Scientist: The target is a histidine phosphatase family protein from Actinomycetes: MRAERRIHLLRHAMPVPDPTSSPSDWPLSSSGRFAAAAQRDRVPDVDRVLSSQEIKAVETARLATGREPHCDPRFGEVIRPGEPYDDDVRARRRAWVQSLPDTRHHGWETLEEAARRFGDAVQEHPDEDLLIATHGMVMTAWLAGIGALRQGRSAADYWDALPFPSLVTIRISADPRIIPSLTPTLPRSLER

The starting nanobody, numbered sequentially along its chain, is: QVQLQESGGGLVQAGGSLRLSCAASGRTSSINAMAWFRQTPGKEREFVAAIFVSTGITLYADSVKGRLTISRGNAKNTVSLQMNVLKPDDTAVYYCAAVLRGGTSSDLYWGQGTQVTVSS

In silico complex, binder last:
């Protein structure tokens, strides 16, 4: 029995956008593959490597860990039927991230729905340290829902600042009164 | 605390070859990977190739696959980029870069660059 477990969220690396195919089928760009592979030195030992089913997340997990992930669709990006791909795409997604948990944004999955399915998948692996390759909006929704996002930084500002890829660590106590803690994802420059 | 120095650039006719070299100095034991990027005026630096120090694994941009080869150089902490069948589109400043252990691709150390010019 563990007093604390660690969950590492890995946002997928940069894909090659292709307007003629589904975003779920976009492979990583060559620079995205380099960036994902560079994560390998930073990924801690974990009991299990999980991923969404999307190719860019699976590839990111493979490169970052050297392991084959177990895929679970509940780690997939927010479901957004009919989302247009135009100059306003980032603004609409930011508005979703700022919305109330049960408010439906243009027929999209709500924050609460996305956070719930993500959390249900996490709960299937109790007492294990996990690495989960996933997506920016859904991971932000889950982190907000468990109270891991700290004072002075809104969920939207957190989401805006997430790099491709990013690796963040959540420590979850066995005591439910203790709020999960999140190690911030910040760029680092190593200088003397 | 890691310094990178490129060499081997120059002028070459289309179809020709060049070999670029990059030597790392300073705290080189901290290096996780070494890479080549290139840049034309007015554009962002684009990834060309990388080699990971401990595993020897290499990665390539799709546009250069089969023509360019990254490898370890003969000297310790040196990498080379063998460039074959060069095209005018390969004209750029080529930068060596390093990723340190614990770092990300956002925290690269850069060399000063070496010009490669491919004339038709």

All structures and binding outcomes here are computed predictions rather than measurements.

What does I57F/T104I do?

Colleague: It gives a large predicted loss, so the starting design remains our reference. There, I57 in CDR2 grazes target R40, and T104 in CDR3 rests against target R42. Both replacements are larger and hydrophobic, but the variant has no reliable pose, and neither mutation can be blamed alone.

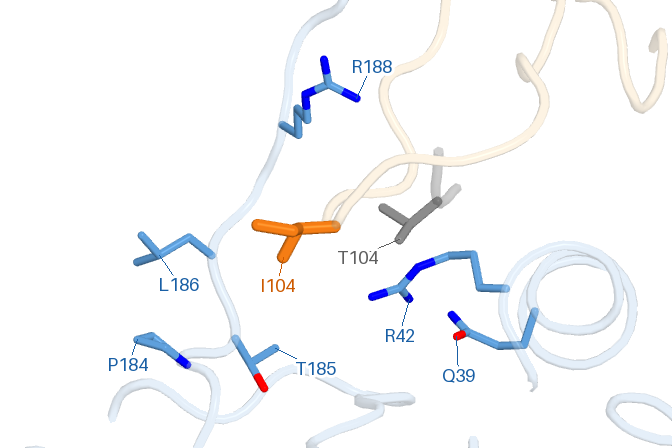
T104I is overlaid on the reference pose near target Q39 and R42, with the old side chain gray, the new one orange and target residues blue. Only one of the repeated predictions is pictured each time, with dashes for its possible hydrogen bonds; some don't hold up in repeat predictions, and the text doesn't count them.

Scientist: What about N32R/D107N?

Colleague: That variant is predicted to bind far worse. N32 in CDR1 only brushes target A38 and D41, while D107 in CDR3 has no lasting target contact. Together the mutations add positive charge, which might suit this arginine-bearing surface poorly, though the new contacts are uncertain.

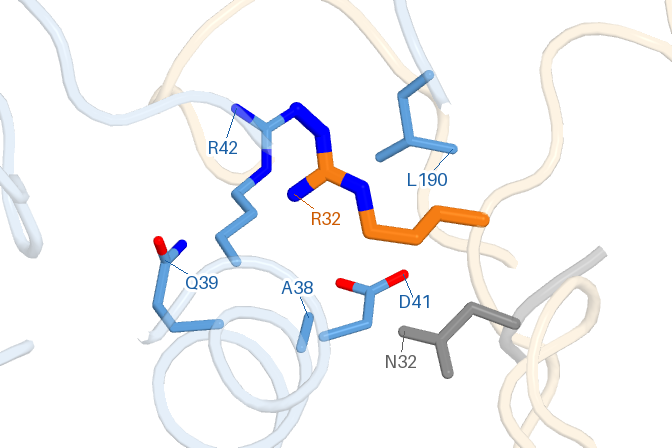
N32R is shown with target A38, D41 and R42.

Scientist: How does G103Q fare?

Colleague: It underperforms in silico. G103 in CDR3 lightly touches target A38 and R42. Glutamine adds a polar side chain and restricts the backbone, but without a dependable pose the cause stays open.

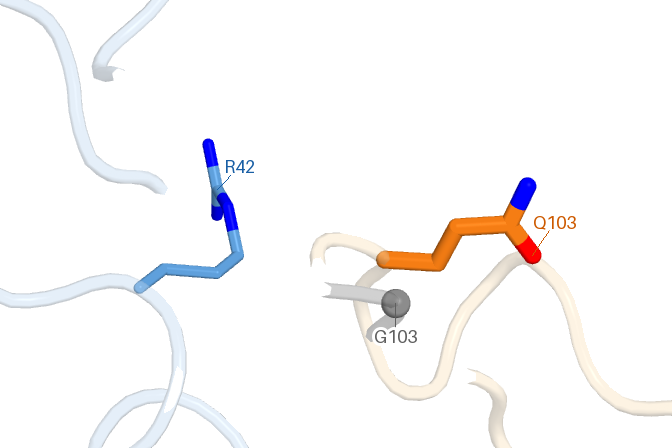
G103Q appears beside target R42.

Scientist: And V99L/S105A?

Colleague: This is a predicted gain, and the pair becomes the reference. In CDR3, V99 lies against target F34, whereas the longer L99 meets target A38. Position 105 keeps its contacts with target F34 and A35 while shedding its hydroxyl. More hydrophobic side chains plausibly suit this nonpolar helix face, although the two contributions cannot be separated.

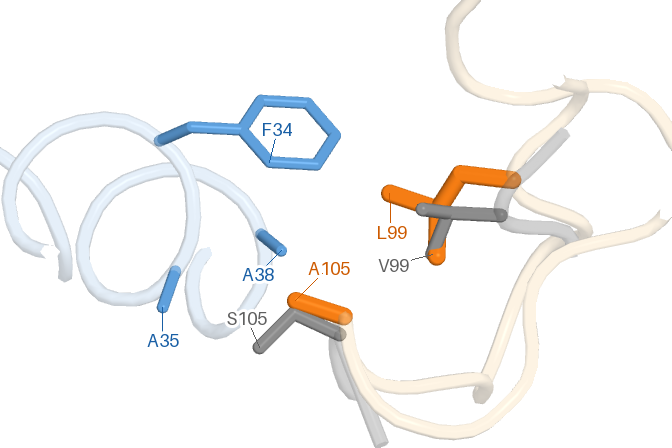
V99L/S105A is shown with target F34, A35 and A38.

Scientist: What happens with F52E?

Colleague: It is predicted to be severely damaging. F52 in CDR2 covers target F34, A37 and A38, and with glutamate the nanobody cannot be placed confidently. That patch offers a carboxylate no charged partner, and losing the ring probably costs packing too.

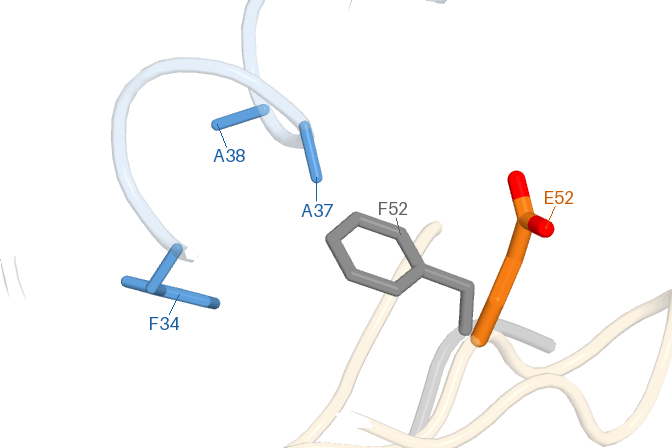
F52E is overlaid on the reference pose beside target F34, A37 and A38.

Scientist: What does G103W do?

Colleague: The variant underperforms badly in silico. Glycine skims target A38, R42 and R188 in the reference. Tryptophan presses against R42, but the binding pose shifts. Accommodating the large ring may cost more than the closer contact returns.

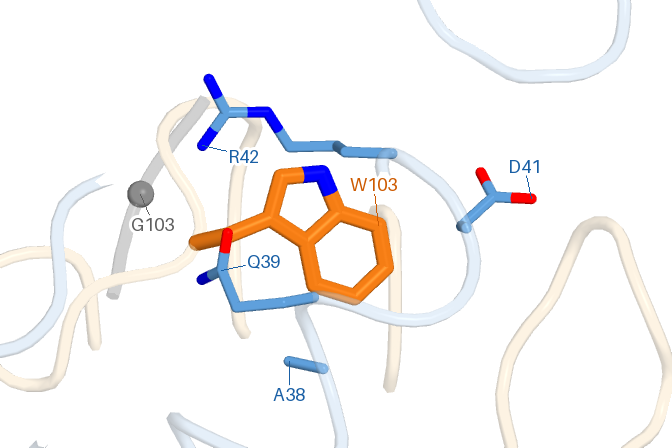
G103W is shown near target A38, D41 and R42, with the reference binder laid onto the variant's pose.

Scientist: And G103Y?

Colleague: Tyrosine is predicted to be tolerated, with essentially no change, so the reference keeps glycine. Y103 makes only glancing contact with target A38 and R42. Size alone therefore cannot explain this position, since the smaller glutamine does worse, and the contacts do not reveal why.

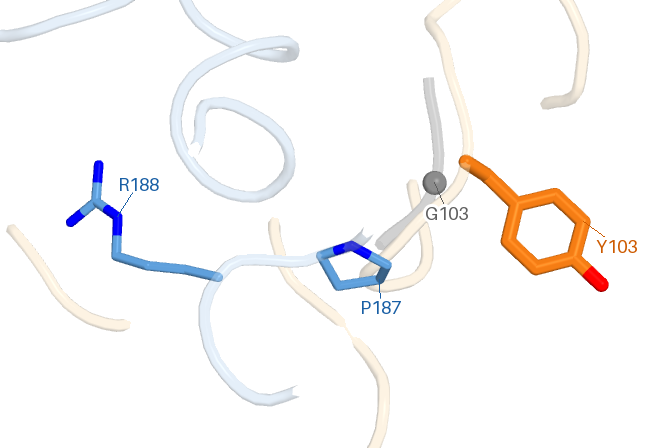
G103Y appears with target P187 and R188.

Scientist: How does L108V compare?

Colleague: It brings a large predicted loss. L108 in CDR3 is among the side chains surrounding target F34. Valine is also hydrophobic, but it is shorter and branches nearer the backbone, so it may fail to reach the ring. The variant's pose is too uncertain to confirm that.

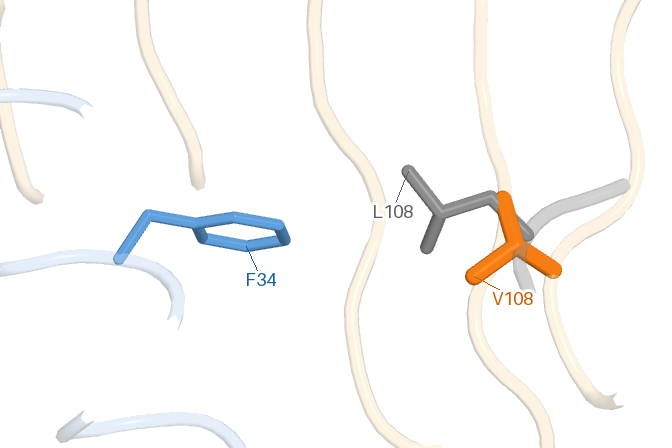
L108V is laid onto the reference pose next to target F34.

Scientist: What comes of R101Y/G102T?

Colleague: It is predicted to bind much worse. In the reference CDR3, R101 lies against target D41, and the G102 backbone hydrogen-bonds to D41 and to the backbone of target R188. No clear pose emerges for the variant. Tyrosine removes a positive charge beside an acid, and threonine may disturb the backbone geometry, so either could be responsible.

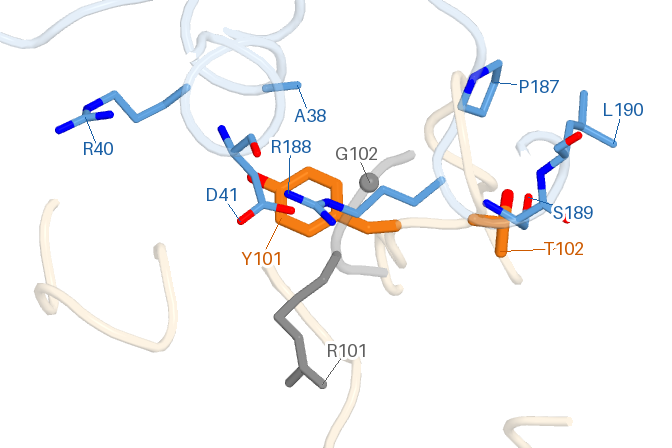
R101Y/G102T is overlaid on the reference pose near target D41 and R188.

Scientist: What about T104G/L108V?

Colleague: The pair is predicted to be very damaging and leaves the binding mode unresolved. It removes the side chain resting on target R42 and shortens one touching target F34. Because L108V alone already causes a large loss, this says little about glycine at 104.

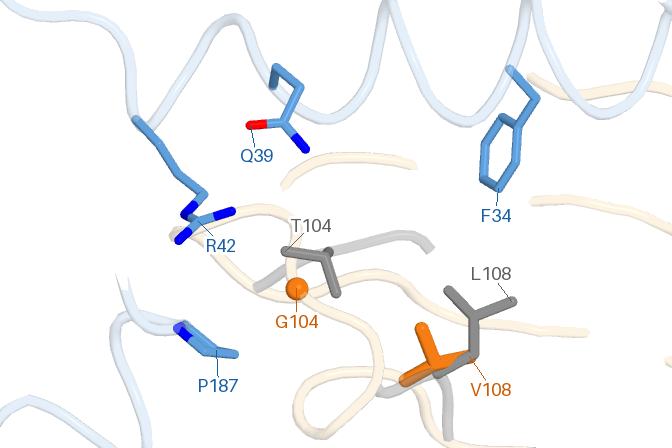
T104G/L108V is placed on the reference pose with target F34 and R42.

Scientist: And T104P/A105S?

Colleague: Here the predicted loss is large. Proline only grazes target R42, where threonine sits snugly, and the restored serine keeps target A35 but loses F34. Serine does reach F34 in the starting design, so proline may be reshaping the loop, though its effect is not isolated.

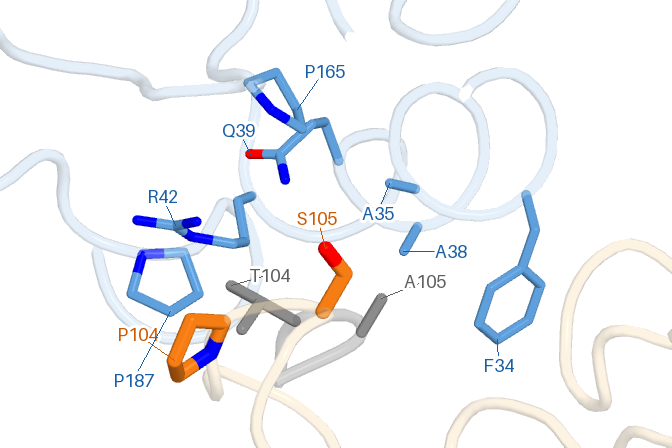
T104P/A105S is shown with target F34, A35 and R42.

Scientist: How does G102K/T104A fare?

Colleague: It underperforms by a wide margin in silico, with no trustworthy pose. Lysine replaces the glycine whose backbone bonds to target D41 and R188, while alanine trims the side chain against target R42. Reduced flexibility, added charge near arginines or lost packing could each contribute.

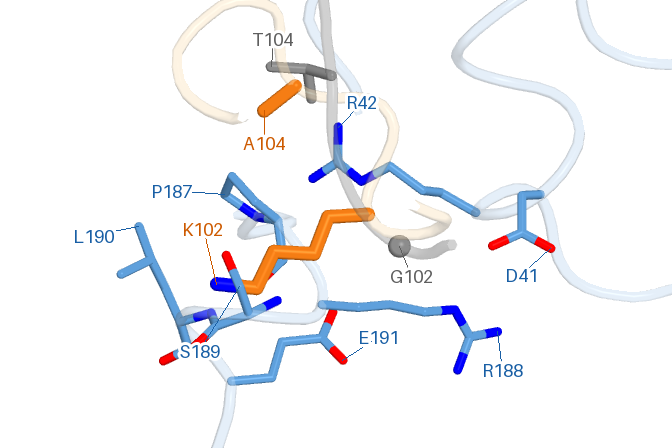
G102K/T104A is overlaid on the reference pose near target D41, R42 and R188.

Scientist: What does I57L do?

Colleague: It is predicted to be advantageous, and joins V99L/S105A in the reference. Just before this mutation, I57 has no persistent target contact, whereas leucine lightly touches target A37. Moving the branch point outward may fit the edge of the nonpolar patch better, but so faint a contact explains little.

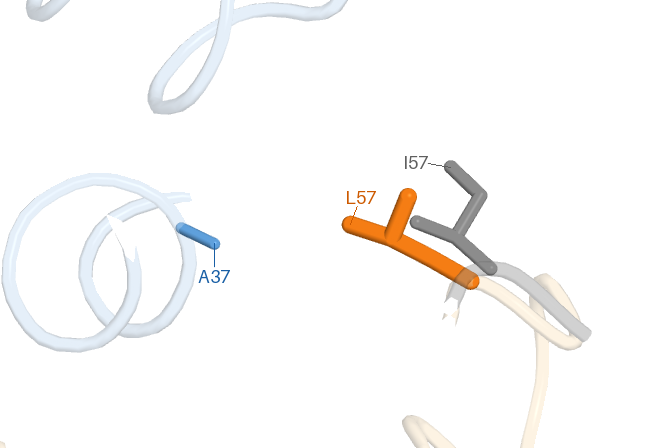
I57L appears beside target A37.

Scientist: What happens with L57F/L108K?

Colleague: That combination is predicted to bind far worse. F57 settles against target A37, and binder A33 gains contact with target F34. However, K108 only brushes F34, binder A105 loses it, and binder T104 loses target R42. Replacing leucine with a charged residue beside the ring is a plausible cause, but F57 is never examined alone and may share the blame.

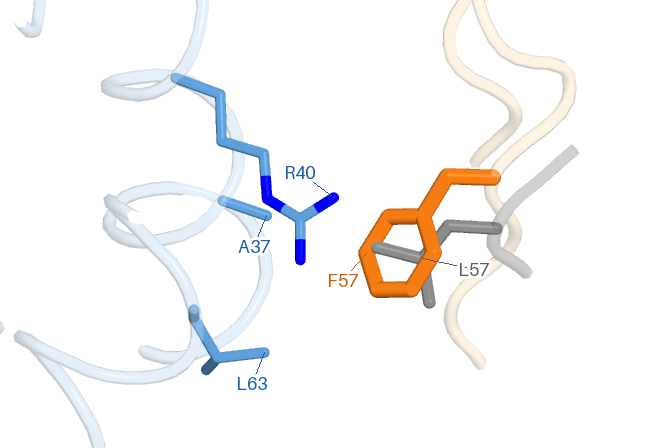
L57F is shown with target A37, R40 and L63.

Scientist: And F52L?

Colleague: The result is a large predicted loss. Phenylalanine spans target F34, A37 and A38, while the leucine variant has no convincing placement. Since both leucine and glutamate fare poorly, hydrophobicity alone seems insufficient, and the ring's broad, flat shape probably matters.

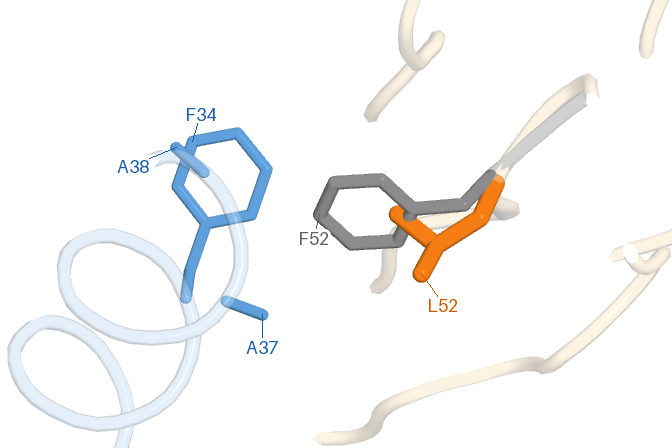
F52L is laid onto the reference pose with target F34, A37 and A38.

Scientist: Which design is best overall?

Colleague: The one carrying I57L/V99L/S105A, which has a confidently modelled interface and is predicted to bind far better than the start. Its sequence is: QVQLQESGGGLVQAGGSLRLSCAASGRTSSINAMAWFRQTPGKEREFVAAIFVSTGLTLYADSVKGRLTISRGNAKNTVSLQMNVLKPDDTAVYYCAALLRGGTASDLYWGQGTQVTVSS

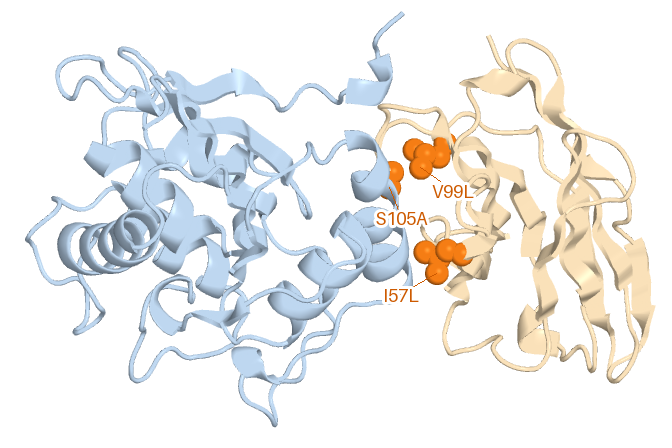
The final complex shows the target in pale blue and the binder in pale orange, with the I57L/V99L/S105A side chains as orange spheres.

Scientist: So what does this target want from a binder?

Colleague: The predictions favor a hydrophobic pocket around target F34, formed by binder A35, F37, F47, A50, F52, L59, A105 and L108. Single mutations support keeping the aromatic ring at 52 and leucine's reach at 108. Leucine is also favored at 57, near target A37, as is the pairing of A105 with L99, which meets target A38.

Polar contacts flank the pocket. Target R33 forms a salt bridge with binder D62 and a hydrogen bond with the backbone of binder Y60, though no variant probes these. Binder R101 and G102 engage target D41, and binder T104 rests on target R42. The predictions favor keeping those three, on evidence from paired mutations only.

They argue against charged or smaller side chains at the pocket positions 52 and 108, against the N32R/D107N pair, and against glutamine or tryptophan at 103, where glycine and tyrosine do about equally well.